The target is a GIPC GH2 domain-containing protein from Muroidea, possibly a single domain of it.

Target sequence: MHYLVILSLKPSEAKAKAIEKVDDLLELYMGIRDIDLATTMFEAGKDKRNPDEFAVALDETLGDFAFPDEFVFDVWGAIGDAKQGR

Starting nanobody (the binder), numbered sequentially along the chain: DVQLVESGGGSVQAGGSLRLSCAASGKISSKYVMGWFRQAPGKEREGVAAGIFSLGRAYYADSVKGRFTVSLDNAENTVYLQMNSLKPEDTALYYCAAARNLRGFFDNPDEVDYWGQGTQVTVSS

Here is the predicted structure of the unmutated complex.
């Protein structure tokens, strides 16, 4: 018998997966790929506790650019998944 | 109530350079993506370059990468397109544009909020 192991990624693997997901979201919502921007967005949110803190961090880090709300929410979700090893 | 006025178009031989300017008459907030489209006769208008200047990012069509540079002079509220190593295929009417998102530039030009009148660039061989 094997235990049901919830698949958990190492922190570096989870970060890389999340950054690729953010880059995918940039393509979906903006029509561009920009891995450096995706990395900057991940780093801005990785130590935040909630989406409101994330939105403030984006504004402070990236300037006052009005990203679509759906995009910001989905990026927050990708960061949350990384924090949980997903 | 933003007006965009292009200038700097003209004729140049292949291999030459031109610098287009786009003066904005209204306050362009840091929330606009600013950039350039072009339209050659008989072709659809295509995005050439777009800047998210509040983010320090610029994006280019593959056909102009390495040759064109988009930039902003905040003090003069003016966007530039520096065009180097010009080719006859760059001949087109060039439009300045502003949009609230990036989809307008490379995917769906119907999402562009403001257009300039256009400035002609002609590159002879």

All structures and changes in binding described here are computed, not measured.

The first step makes F106W in the binder's CDR3, where F106 has no stable contact with the target. In this model, F106W appears to leave the binder little better or worse at binding. The variant cannot be placed reliably, so the role of the larger ring is unknown. The starting design remains the current lead.

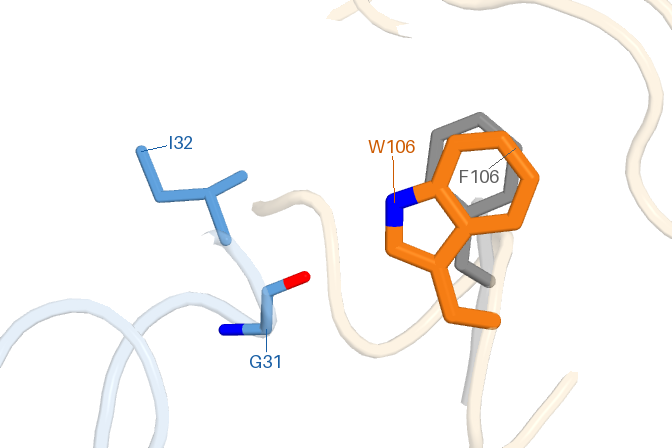
F106W near target G31 and I32, with the old side chain in gray, the new one in orange and target residues in blue. Here and below, any dashes link polar atoms that lie close in one sampled model; some don't hold up in repeat predictions, and the text doesn't count them.

R103V replaces a CDR3 arginine that only grazes target Y29 and M30. Once it is in place, the binder is predicted to bind about as before, and the change is not kept. The backbones of binder V103 and G104 hydrogen-bond to that of target Y29. Binder L102 moves from target I32 to F65, and binder S30 loses its hydrogen bond to the target D64 backbone. These gains and losses may cancel.

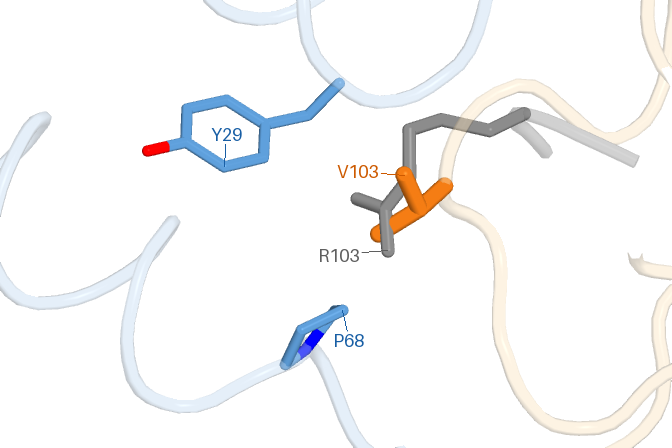
R103V near target Y29 and P68, with the old binder laid onto the new pose.

S54F changes a CDR2 serine in light contact with target L62, G63 and F65. The variant is thought to leave the binder less able to bind, and is dropped. Its modelled position is uncertain, but a phenyl ring may be too bulky this close to the target.

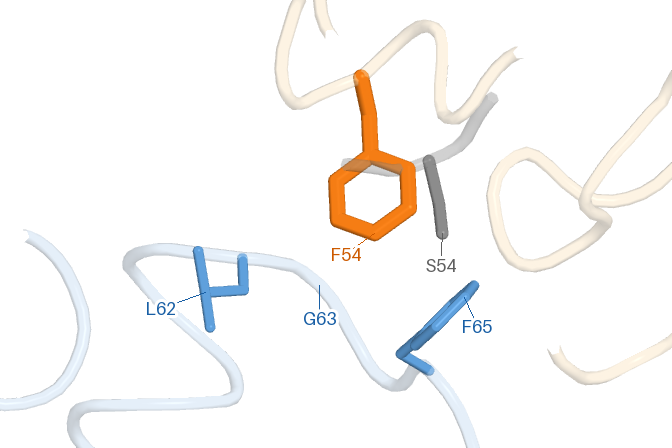
S54F near target L62, G63 and F65.

In CDR1, binder S30 hydrogen-bonds to the backbone of target D64. If S30D were made, binding would probably be largely unaffected, so serine stays. The aspartate merely brushes target D64 and F65, which suggests that the original bond contributes little.

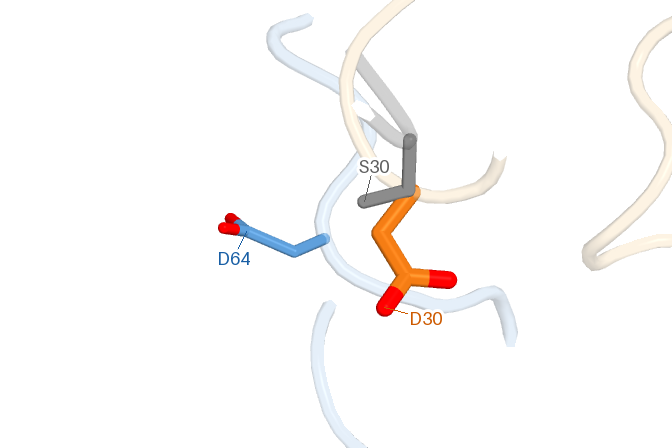
S30D near target D64.

Y59I alters a CDR2 tyrosine that lies against target I32 and D34 and hydrogen-bonds to D34. In this model, the change appears to make the binder worse at binding, and it is set aside. No dependable pose emerges. Isoleucine is hydrophobic, but it lacks the reach and the hydroxyl that probably suit tyrosine to these neighboring nonpolar and acidic residues.

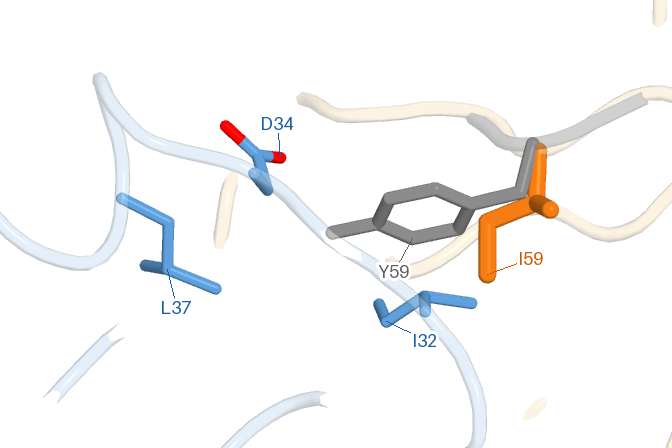
Y59I laid onto the earlier design's pose, near target I32, D34 and L37.

R103K returns to the binder arginine at the edge of target Y29 and M30. With lysine substituted, predicted binding is much as before, and the current lead stands. The pose is unresolved, but the result fits a side chain that does little in this design.

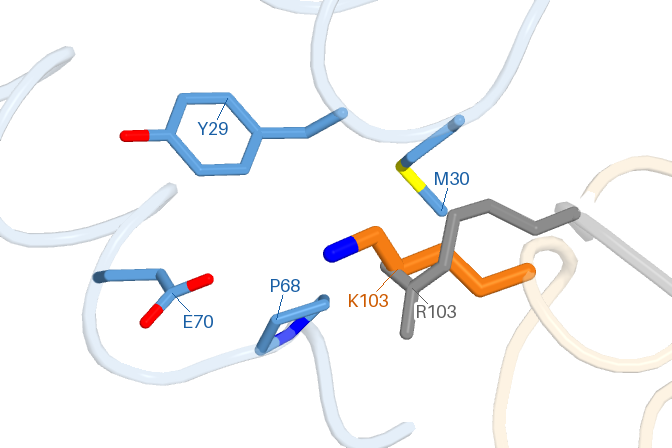
R103K near target Y29, M30, P68 and E70.

The next step combines Y59K and R103E, replacing the tyrosine bonded to target D34 and the arginine that skims target Y29 and M30. The double variant is thought to be less able to bind, and neither change is kept. It has no reliable pose. Loss of the tyrosine is a plausible cause, given Y59I, but the two effects cannot be separated.

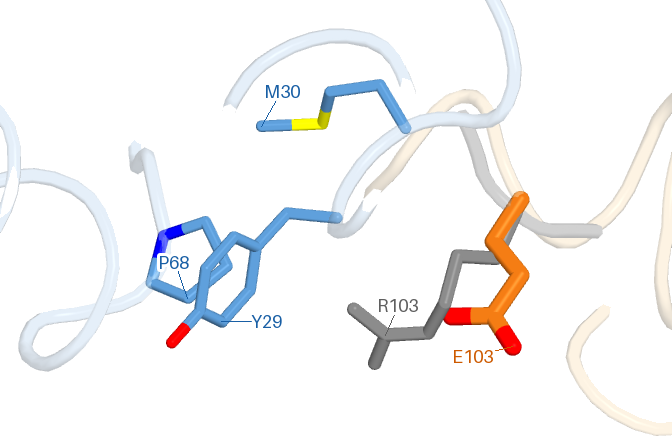
R103E laid onto the earlier design's pose, near target Y29, M30 and P68.

R103F puts an aromatic ring in place of the same loosely engaged arginine. If it were made, binding would probably stay about level, and it is not carried forward. Binder F103 rests on target Y29, perhaps offsetting the loss of binder S30's bond to target D64 and binder L102's contact with target I32.

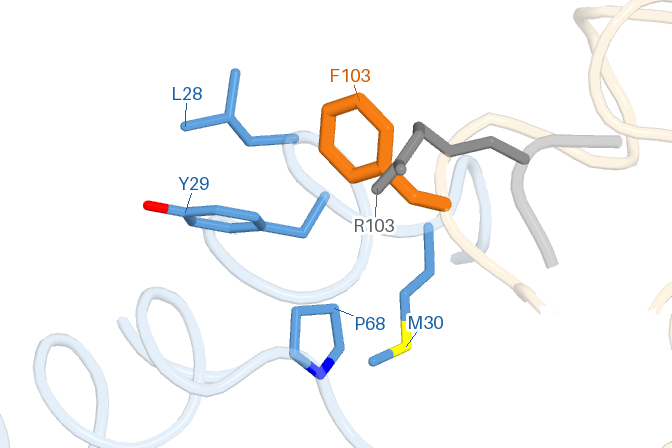
R103F near target L28, Y29, M30 and P68.

Y59D exchanges the tyrosine on target I32 and D34 for a short acidic residue. In this model, the binder appears worse at binding, so the starting design is still the current lead. The variant's placement is uncertain. Aspartate gives up the ring and would probably bring a negative charge close to target D34.

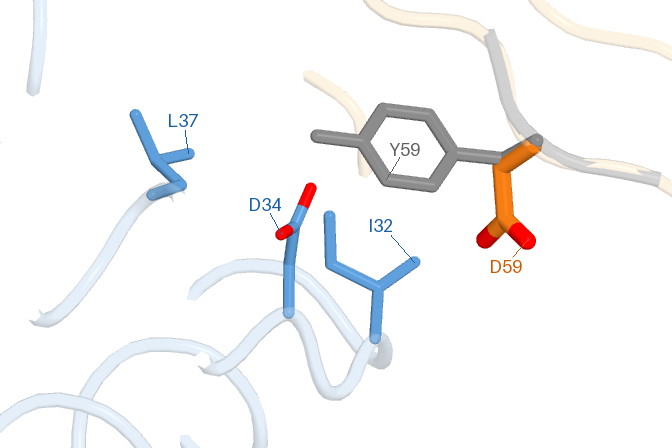
Y59D laid onto the earlier design's pose, near target I32, D34 and L37.

D107V changes a CDR3 aspartate that makes no lasting contact with the target. Once valine is introduced, the binder is predicted to bind more tightly, and this variant becomes the current lead. Binder V107 and R103 both pack against target M30, and binder F106 settles on target G31 and I32, although binder S30 loses its bond to target D64. Replacing a charge with a small hydrophobic group probably lets the loop lie against this nonpolar patch.

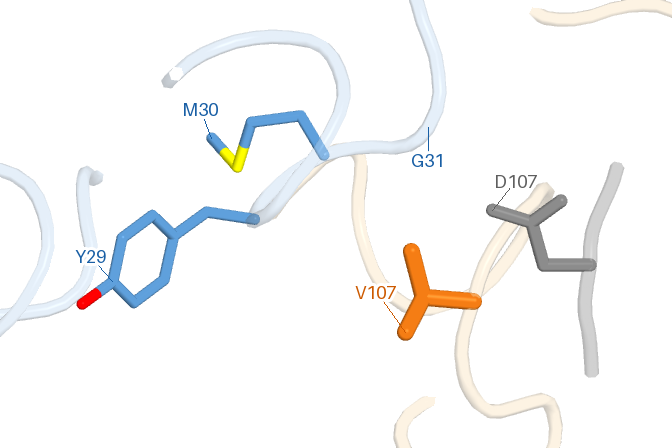
D107V near target Y29, M30 and G31.

Y59D is now made alongside V107, again removing the tyrosine's packing on target I32 and D34 and its hydrogen bond to D34. The variant is thought to be far less able to bind than the current lead, and is discarded. It again lacks a trustworthy pose. The added CDR3 contacts apparently cannot make up for the tyrosine.

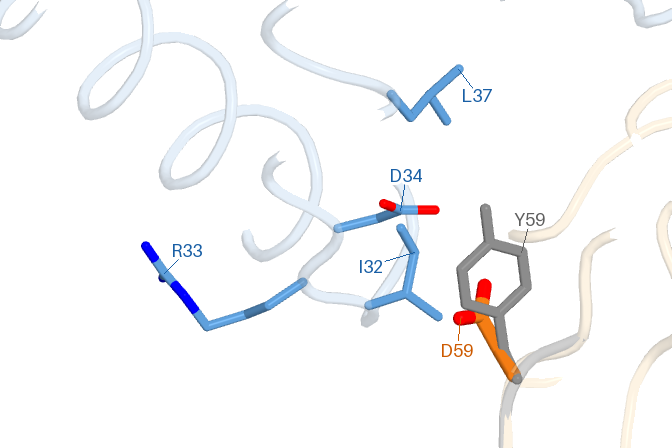
Y59D laid onto the earlier design's pose, near target I32, R33, D34 and L37.

N101L replaces a CDR3 asparagine in slight contact with target A66. If it were made, binding would probably be compromised, so asparagine is retained. The leucine packs against target P68, and that contact does not explain the decline. A polar side chain may be better suited to the nearby target backbone.

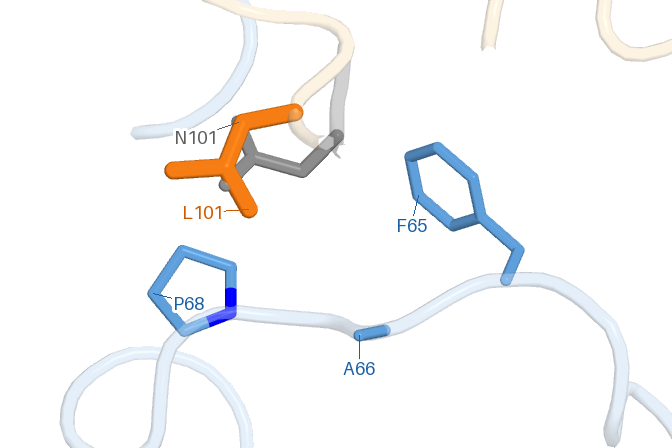
N101L near target F65, A66 and P68.

L55I changes a CDR2 leucine that rests on target L62. In this model, it appears to make little difference to binding, and the current lead is unchanged. Isoleucine contacts the same residue, so the two hydrophobic shapes seem interchangeable here.

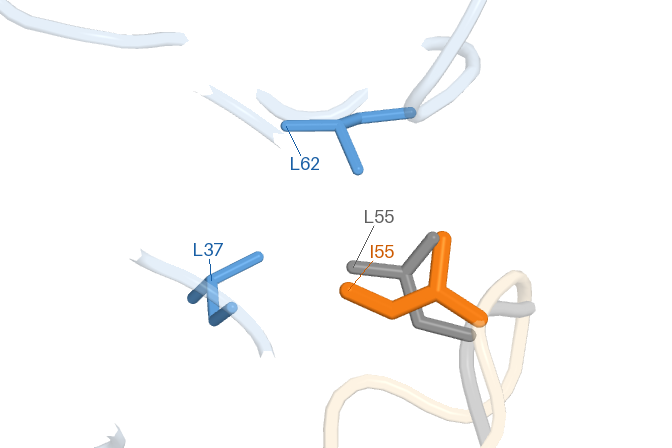
L55I near target L37 and L62.

R57K and F106W are made together. In CDR2, R57 forms a salt bridge with target D34 and lies against D34 and L37, while in CDR3, F106 covers target G31 and I32. Once both changes are in place, the binder is predicted to bind more tightly, and the pair joins V107 in the current lead. Binder K57 keeps the salt bridge and packing with D34 but leaves L37, and binder W106 covers the same residues as before. The larger ring may fit better now that the loop is seated, or lysine may suit D34 better. Neither change is tested alone on this background, so neither can be credited.

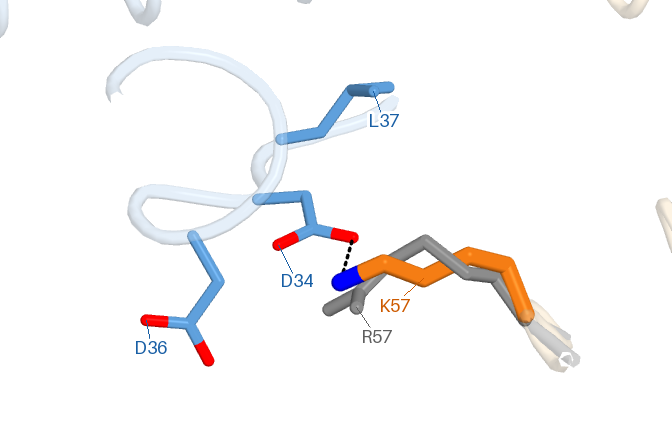
R57K near target D34, D36 and L37.

R103K is tried in the current lead, where the arginine packs against target Y29 and M30 and hydrogen-bonds to the Y29 backbone. The variant is thought to leave the binder less able to bind, and arginine is kept. Lysine makes only glancing contact with those residues. The same change probably mattered little earlier because the arginine was not yet engaged, whereas its longer side chain now has contacts to lose.

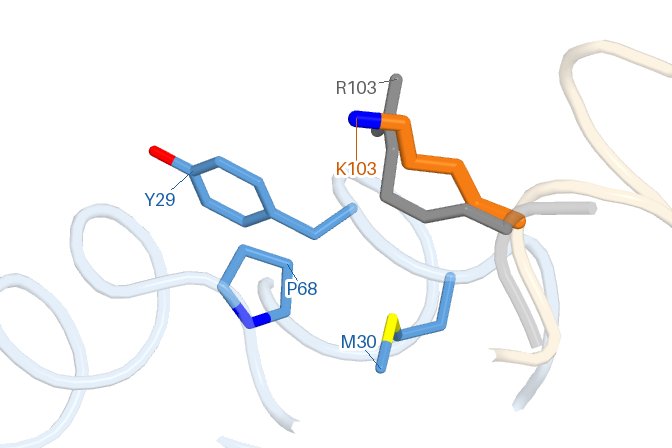
R103K near target Y29, M30 and P68.

L55Q puts a polar amide in place of the binder leucine on target L62. If it were made, binding would probably be greatly improved, and the variant becomes the current lead. Binder Q55 packs against target L62 and F65 and hydrogen-bonds to the backbone of target T61. Nearby, binder I52 gains contact with target D64, binder S54 hydrogen-bonds to D64, and binder Y59 reaches target F65. Binder V33 and N101 lose contact with F65, and binder K57 stops packing on target D34 but keeps the salt bridge. Glutamine probably helps by preserving the packing while adding a bond that neither leucine nor isoleucine can form with its side chain.

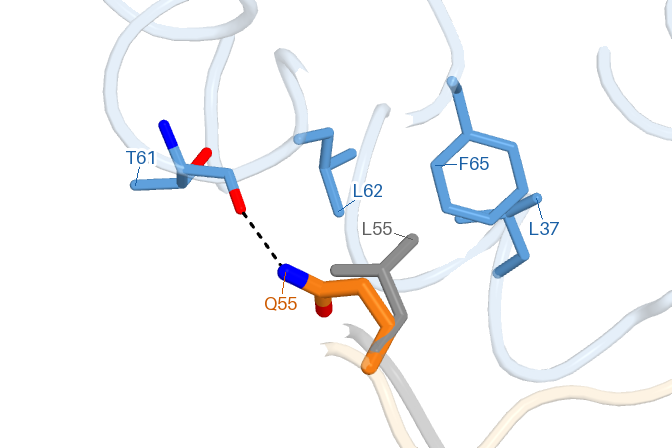
L55Q near target L37, T61, L62 and F65.

The best design overall carries L55Q, R57K, F106W and D107V. It is predicted to bind far better than the starting nanobody, and its interface is modelled with confidence.

Final sequence: DVQLVESGGGSVQAGGSLRLSCAASGKISSKYVMGWFRQAPGKEREGVAAGIFSQGKAYYADSVKGRFTVSLDNAENTVYLQMNSLKPEDTALYYCAAARNLRGFWVNPDEVDYWGQGTQVTVSS

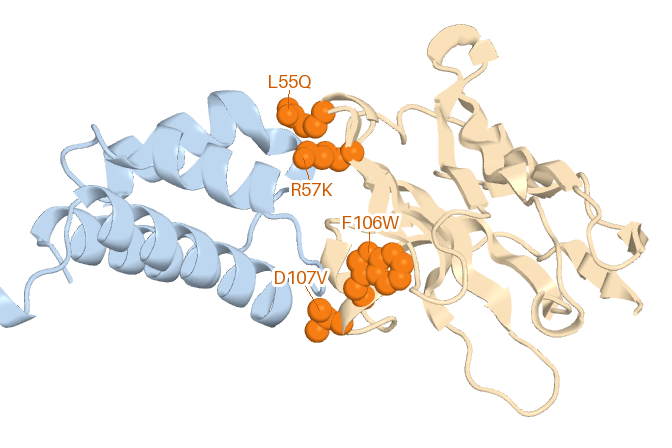
The final complex, with the target in pale blue, the binder in pale orange and the side chains that differ from the start as orange spheres.

The predictions favor a binder that covers the target's nonpolar surface around M30, I32 and F65 while hydrogen-bonding to the backbone and acidic groups beside it. In CDR2, they favor tyrosine at 59, spanning target I32, D34 and F65, and a positive charge at 57 for target D34. Position 55 does best with glutamine, which both packs and bonds to the target T61 backbone. Binder I52 lies on target D64 and F65, and the small, polar S54 bonds to D64.

In CDR3, the predictions favor a small hydrophobic residue at 107 against target M30, an aromatic ring at 106 over target G31 and I32, and, once the loop is seated, arginine at 103 for the target Y29 backbone. Binder L102 covers target I32 and F65, while binder R100 and N101 meet target A66, with N101 bonding to its backbone. The choices to avoid in this model are replacing Y59, especially with an acid, a bulky ring at 54, leucine at 101, aspartate at 107, and lysine in place of an engaged R103.